Designing an antibody Fv against a VOC family protein

An arginine on a loop, with its long side chain and positive tip, is the landmark of this site on a VOC family protein from Actinomycetota. Other charged residues lie on the surrounding helices, strands and loops.

Target sequence: MPQMHLQHVALSVTDITRSGPWYEELFGLAKVAEFTEPAPMQVYMSPDGQAIDLRQDPAVDRERFSEKHVGLDHVAFVCADRAELDAWRERLTTLGVETSGVEASPFGWHLNFRDPDGIPLEFFLPTSAG

Starting Fv: VH: EVQLVESGGGLVQPGGSLRLSCAASGFPVKYYAMHWVRQAPGKGLEWVAYIDVIEGDTSYADSVKGRFTISADTSKNTAYLQMNSLRAEDTAVYYCARAFSQDPRSRTLLYWGQGTLVTVSS VL: DIQMTQSPSSLSASVGDRVTITCRASQSIDKKLAWYQQKPGKAPKLLIYSASVLLSGVPSRFSGSRSGTDFTLTISSLQPEDFATYYCQQAYELPLTFGQGTKVEIK

Predicted starting complex, target first:
Amino acid sequence: MPQMHLQHVALSVTDITRSGPWYEELFGLAKVAEFTEPAPMQVYMSPDGQAIDLRQDPAVDRERFSEKHVGLDHVAFVCADRAELDAWRERLTTLGVETSGVEASPFGWHLNFRDPDGIPLEFFLPTSAG
Amino acid sequence: EVQLVESGGGLVQPGGSLRLSCAASGFPVKYYAMHWVRQAPGKGLEWVAYIDVIEGDTSYADSVKGRFTISADTSKNTAYLQMNSLRAEDTAVYYCARAFSQDPRSRTLLYWGQGTLVTVSS
Amino acid sequence: DIQMTQSPSSLSASVGDRVTITCRASQSIDKKLAWYQQKPGKAPKLLIYSASVLLSGVPSRFSGSRSGTDFTLTISSLQPEDFATYYCQQAYELPLTFGQGTKVEIK
């Protein structure tokens, strides 16, 4: 069986000049590509080669994300241990990002927040991390 | 540093009008919902109005609907509350406040101005 | 509209006391409950949001909890600077609504 590796997610945003710096600062990403055709797009990459792509399609101007529409509910990023989850919590606090606080479930610990357009994001620590 | 500075309060007769201003610094008003909250002398807090510039969305408390209009001028980074047909019960300190985060569903009020007093009296 | 019923309306306490203030929502508001502190002549100051999350810089003697539609603010050991009026606010929907306030006074 080949192994699946998620390499990137692509997000539609209302203002790429706002969202780009937000994702870059929060996640420590580097902008590695930028395109203007057919619409503005920026590619932000982690040192490990994972990417978040931002697209500003004019058709989505002045819209906000809703997970009540069929499609994406949220995007989650895994933490290796509690120290890493706490580091993300402190970083979100420093950047003034409103969060759920750390919440427990049978699957682990969850820290939920939203990007500037209301796209739900999560830092997740599994119960059996390792 | 985030700051909100209200101005435009004063003494006005019943039926009169005032425009309150909320000058913002340290963030663009375009990206955060802006609220007005008032407090009558010796009383509790009452939410008045809200604006989200990006979606062009506004909302008002029933007690002020049809009389008050919230707006924003992004070039001046300022929110406004136009108050018409003022009544004695509108006498209060008026605070402007900014939502915690840029998501308009963020309805927790993180930054508040110092307030401006509006007195409606004969 | 969601009504927020806050109790008590006032209380007297001494430095070092444990203080508990409660707030009940007239319907489910999930965890969307904020607590504010207000001193005379000053604007309200956010202490707690999402029912239990302390804002950065708020002393750890403050805590918030939720049981269904009942929410509690606790000050574990009251300090002189904590004598103020406290308000809860539902952040679930518009219109935003506040409890009537709890004045915490020195005994």
């Amino acid at each position: 069986m080949p192994q699946m590796h998620l390499q990137h997610v692509a997000l539609s945003v209302t203002d790429i000049t706002r969202s780009g710096p937000w994702y870059e600062e929060l996640f420590g990403l580097a902008k590695v590509a930028e395109f203007t055709e057919p619409a503005p797009m920026q590619v932000y990459m982690s040192p490990d080669g994972q990417a978040i792509d931002l697209r500003q399609d004019p058709a989505v101007d002045r819209e906000r994300f809703s997970e009540k529409h069929v499609g994406l509910d949220h995007v989650a990023f895994v933490c290796a241990d509690r120290a890493e989850l706490d580091a993300w919590r402190e970083r979100l606090t420093t950047l003034g990002v409103e969060t759920s606080g750390v919440e427990a479930s049978p699957f682990g610990w969850h820290l939920n927040f939203r990007d500037p357009d209301g796209i739900p994001l999560e830092f997740f620590l599994p119960t059996s991390a390792g | 540093e985030v700051q909100l500075v209200e101005s435009g309060g004063g003494l006005v007769q019943p039926g009169g009008s005032l425009r309150l201003s909320c000058a913002a610094s340290g963030f663009p008003v375009k990206y955060y919902a802006m609220h007005w909250v008032r407090q009558a002398p010796g009383k509790g807090l009452e939410w008045v109005a809200y604006i989200d510039v990006i979606e062009g969305d506004t909302s008002y408390a029933d007690s002020v609907k049809g009389r008050f209009t919230i707006s924003a001028d992004t070039s001046k980074n300022t929110a406004y509350l136009q108050m018409n047909s003022l009544r004695a019960e509108d006498t209060a300190v008026y605070y402007c406040a900014r939502a915690f985060s840029q998501d308009p569903r963020s309805r927790t009020l993180l930054y508040w101005g110092q307030g401006t007093l509006v007195t409606v009296s004969s | 509209d969601i009504q927020m019923t806050q109790s008590p309306s006032s209380l007297s306490a001494s430095v070092g006391d444990r203080v508990t203030i409660t707030c009940r929502a007239s319907q489910s508001i999930d965890k969307k409950l904020a607590w504010y502190q207000q001193k005379p002549g000053k604007a309200p100051k956010l202490l707690i949001y999402s029912a239990s999350v302390l804002l950065s810089g708020v002393p750890s003697r403050f805590s918030g909890s939720r049981s269904g539609t009942d929410f509690t603010l606790t000050i574990s050991s009251l300090q002189p600077e904590d004598f103020a009026t406290y308000y809860c606010q539902q952040a679930y929907e518009l219109p935003l609504t506040f409890g009537q306030g709890t004045k915490v006074e020195i005994k």

All structures and outcomes here are computed predictions, and real binding may differ. Binder residues carry VH or VL, target residues have no prefix, and numbering runs sequentially along each chain. Each variant is compared with the reference, the best design so far, beginning with the starting Fv.

1. Q: What do VH I54Y and VH L109F do together? A: Predicted binding is far weaker, and the complex cannot be modelled with confidence. In the reference, VH I54 in CDR-H2 makes a backbone hydrogen bond with R62, while VH L109 in CDR-H3 has no stable target contact. Either aromatic ring might crowd its surroundings.

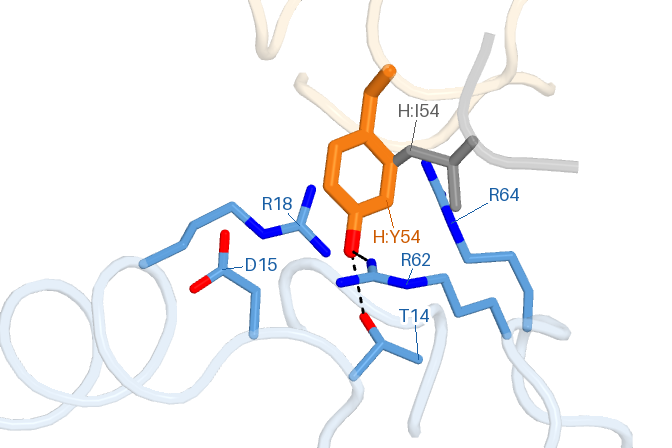
VH I54Y near D15, R18, R62 and R64, with the old side chain gray, the new one orange and target residues blue. Here and below, any dashes link polar atoms that lie close in one sampled model; the description keeps to bonds found in a majority of the models.

2. Q: How does VH E55L with VH Q102D fare? A: Predicted affinity falls sharply, with no reliable pose. Leucine cannot keep the salt bridge from VH E55 to R64, and aspartate puts a shorter, charged side chain where VH Q102 lies against R18 and P116. Either could be responsible.

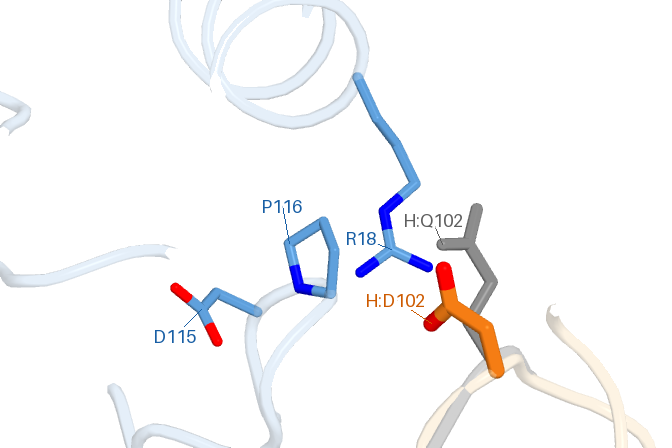
VH Q102D beside R18, D115 and P116.

3. Q: What follows from VH R105Q in CDR-H3? A: Predicted binding is improved, and this variant becomes the reference. The arginine forms a salt bridge with E67 and a hydrogen bond to the F65 backbone, but sits near the equally positive R114. Neutral glutamine instead rests against R114 and hydrogen-bonds to it, so relief of repulsion may outweigh the lost bonds. Elsewhere, VH Y50 gains a hydrogen bond to R64 and VL S50 meets S100, while VH E55 loses its salt bridge to R64.

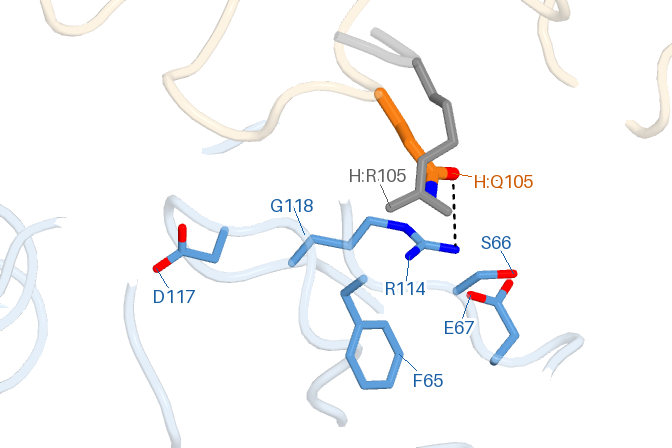
VH R105Q among F65, E67 and R114.

4. Q: What is the effect of the framework mutation VL Y49L? A: It is predicted to be strongly deleterious, leaving the pose uncertain. The tyrosine lies against E98 and T99, and leucine probably cannot replace the broad, flat surface its ring offers this loop.

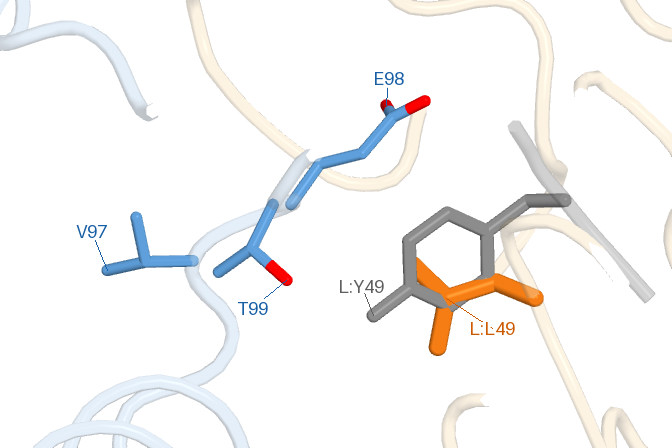
VL Y49L next to V97, E98 and T99.

5. Q: And VL Y49L combined with VL S50G? A: This variant is also predicted to bind far worse, without a dependable pose. VL S50 in CDR-L2 hydrogen-bonds to the T99 backbone and touches S100, and glycine removes its side chain. VL Y49L alone already causes a large loss, so all we learn is that glycine offers no rescue.

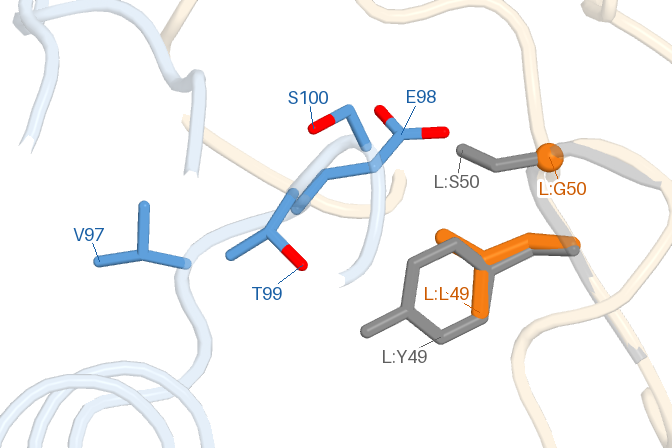
VL Y49L and VL S50G near E98, T99 and S100, with the variant laid onto the earlier design's pose.

6. Q: What happens with VH F100H and VL Y92F? A: Predicted binding is greatly reduced, and no convincing complex emerges. VH F100 in CDR-H3 covers G96, V97 and E98, a stretch that may suit the smaller, more polar histidine poorly. VL Y92 in CDR-L3 makes no lasting target contact, but an indirect effect remains possible.

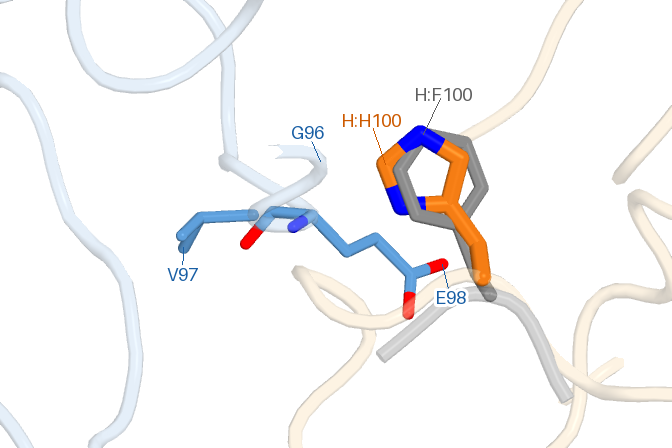
VH F100H by G96, V97 and E98, with the variant laid onto the earlier design's pose.

7. Q: What about two valines, VH I54V and VH F100V? A: Predicted affinity drops steeply, and the Fv's placement becomes unclear. VH I54 now touches R18 as well as bonding with R62. Valine trims it by one carbon and removes the whole ring of VH F100. The ring is the likelier loss, though the pairing cannot prove it.

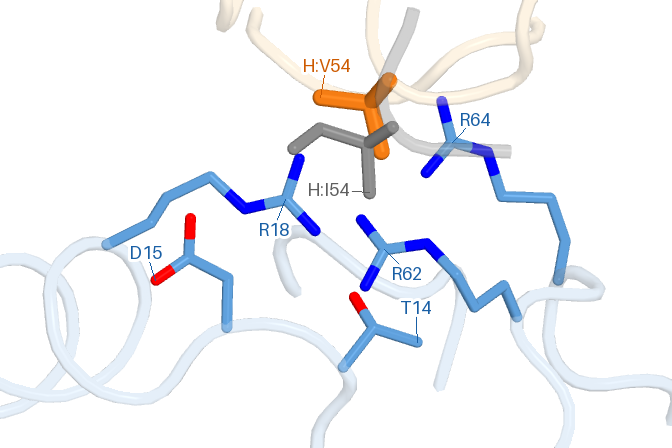
VH I54V near D15, R18 and R62.

8. Q: How do VH K30R and VH D52P affect the design? A: Predicted binding is stronger, and both mutations enter the reference. Arginine in CDR-H1 keeps the lysine's salt bridge to D15. Proline grazes R64, where the aspartate had no consistent contact in the outgoing reference, and may stiffen CDR-H2. In that loop, VH I54 gains contact with D15 and VH E55 forms a salt bridge with R18. Neither mutation can be credited alone.

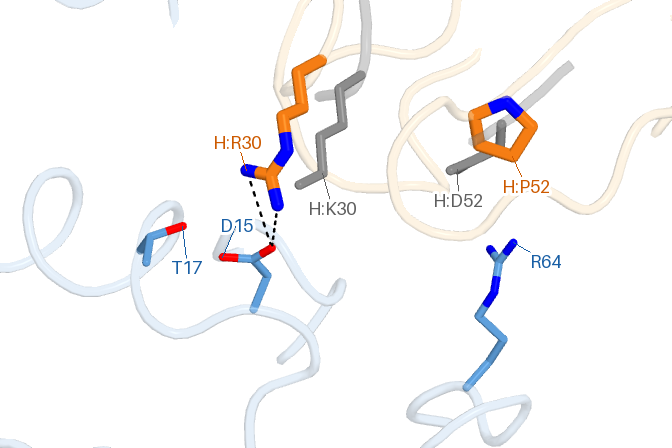
VH K30R and VH D52P with D15, T17 and R64.

9. Q: What does VH I54N do? A: Predicted binding is essentially unchanged, so the reference stays. Isoleucine rests on D15 and R18, whereas asparagine only brushes T14, R18 and R62. Meanwhile VH S101 gains contact with V97, and VH D103 leaves G118. Hydrophobic packing at VH position 54 appears dispensable here.

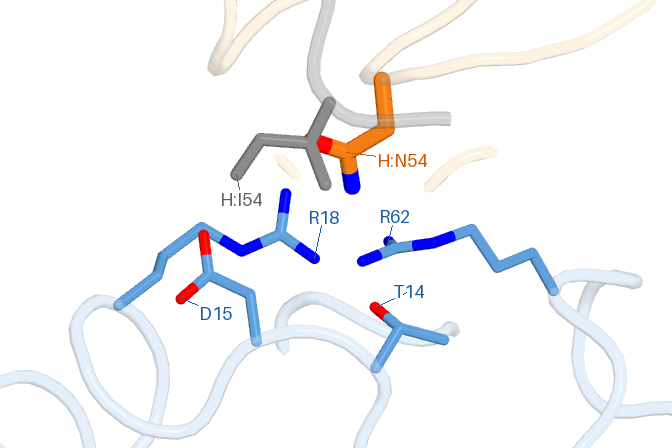
VH I54N among T14, D15, R18 and R62.

10. Q: What comes of VH P52G with VH S101Y? A: The pair is predicted to be highly deleterious and yields no trustworthy pose. VH P52 only skims R64, as VH S101 does G96, V97 and E98. Glycine could loosen CDR-H2, while tyrosine could overfill the serine's space.

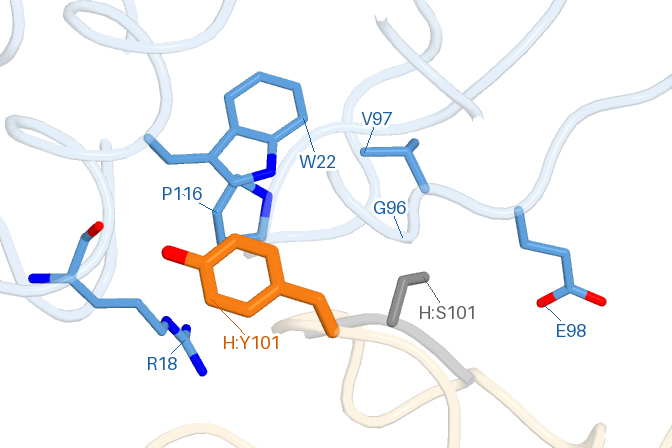
VH S101Y near W22, G96, V97 and E98, with the variant laid onto the earlier design's pose.

11. Q: How does VH D103Y in CDR-H3 compare? A: It is predicted to bind worse. Tyrosine keeps the aspartate's contacts with R114 and G118 and adds D117, but VH P104 loses D117 and VL K31 no longer packs against E103. Although VL K32 escapes a like-charge approach to R114, removing an acid beside that arginine and disturbing other contacts probably costs more.

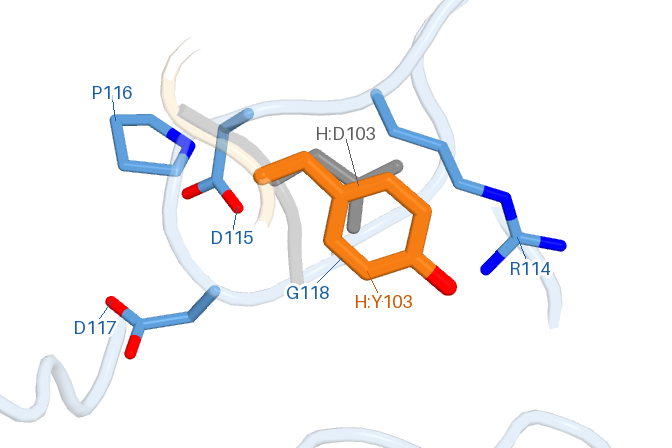
VH D103Y beside R114, D117 and G118.

12. Q: What does VH D57W in CDR-H2 change? A: It is predicted to be about neutral and is not kept. The aspartate's salt bridge to R64 gives way to tryptophan lying along R62, E63 and R64 and hydrogen-bonding to the R62 backbone. VH Q105 gains contacts with R64 and the F65 backbone, but VH R107 comes close to the positive R64. Gains and losses seem to cancel.

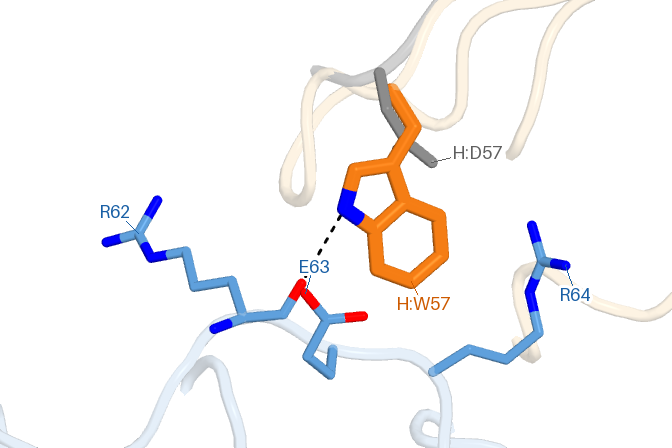
VH D57W alongside R62, E63 and R64.

13. Q: What results from VH Y50W plus VH P104K? A: Predicted affinity rises, and both are carried forward. VH Y50 only grazes R64, and tryptophan has no persistent target contact. Lysine keeps the proline's packing on R64 but not on D117. VH D103 leaves R114 and takes over from VH D57 as the salt-bridge partner of R64, VH Q105 hydrogen-bonds to R64, and VL K31 loses packing on E103. This regrouping of CDR-H3 may explain the gain, but the mutations cannot be separated.

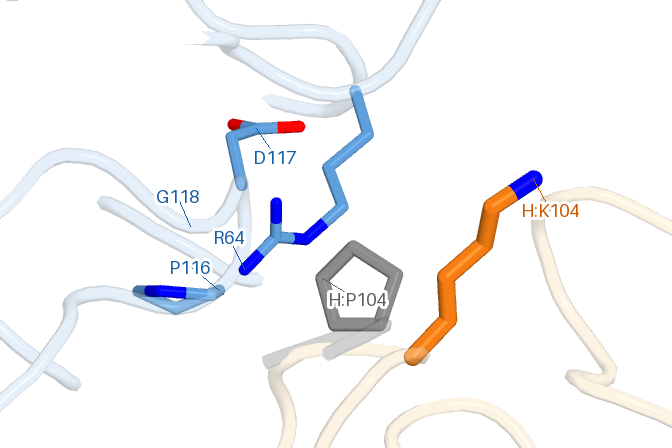
VH P104K near R64, P116 and D117.

14. Q: What does VH S101Y do by itself? A: Predicted binding is much weaker, with no credible pose. The serine now hydrogen-bonds to the E98 backbone, and a bulky ring probably cannot fit so close to the target. This mutation could therefore also account for the result of variant 10.

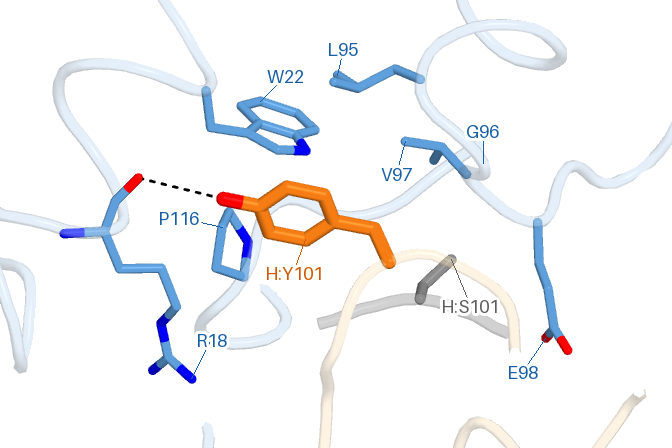
VH S101Y among R18, W22, V97 and E98.

15. Q: How does VH Q102A with VL S50N perform? A: Predicted binding is reduced, so the reference stands. Alanine still touches P116 but loses the glutamine's contact with R18, while asparagine preserves the serine's hydrogen bond to the T99 backbone. The shortened VH side chain is the more plausible cause, though it is not tested alone.

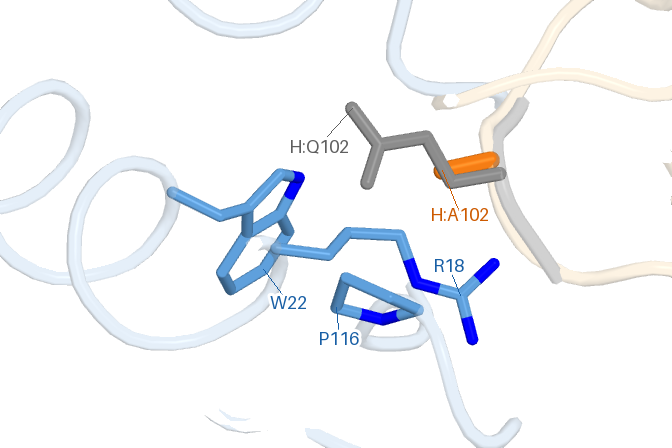
VH Q102A near R18, W22 and P116.

The best design is variant 13, carrying VH K30R, VH Y50W, VH D52P, VH P104K and VH R105Q. It has a confidently modelled interface and is predicted to bind far better than the start.

Final Fv: VH: EVQLVESGGGLVQPGGSLRLSCAASGFPVRYYAMHWVRQAPGKGLEWVAWIPVIEGDTSYADSVKGRFTISADTSKNTAYLQMNSLRAEDTAVYYCARAFSQDKQSRTLLYWGQGTLVTVSS VL: DIQMTQSPSSLSASVGDRVTITCRASQSIDKKLAWYQQKPGKAPKLLIYSASVLLSGVPSRFSGSRSGTDFTLTISSLQPEDFATYYCQQAYELPLTFGQGTKVEIK

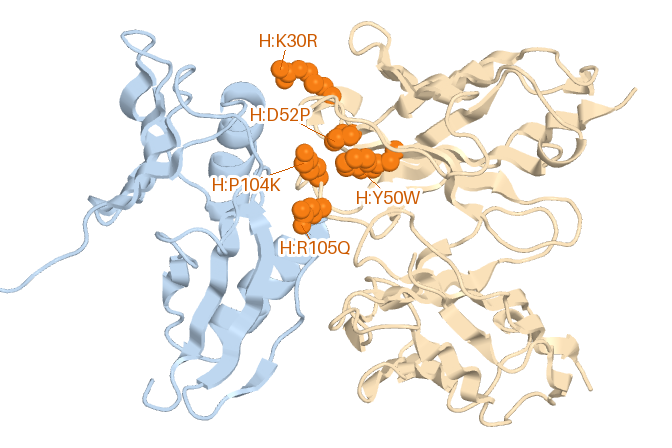
The final complex, with the target pale blue, the binder pale orange and side chains that differ from the start as orange spheres.

What does this target want? Along G96 to T99, the predictions favor aromatic rings at VL Y49 and probably VH F100, with small hydroxyl side chains supplying hydrogen bonds: VH S101, VH S106 and VH T108 to E98, and VL S50 to T99. Around R64, they favor acidic VH D103 and neutral, polar VH Q105, with VH K104 packed alongside.

The favored design also pairs opposite charges, VH R30 with D15, VH E55 with R18 and VL K31 with E103, and spans R18 and P116 with the long, uncharged VH Q102. VH positions 54 and 57 tolerate some change. The predictions argue against tyrosine at VH 101 or VH 103, leucine at VL 49, and arginine at VH 105 close to R114.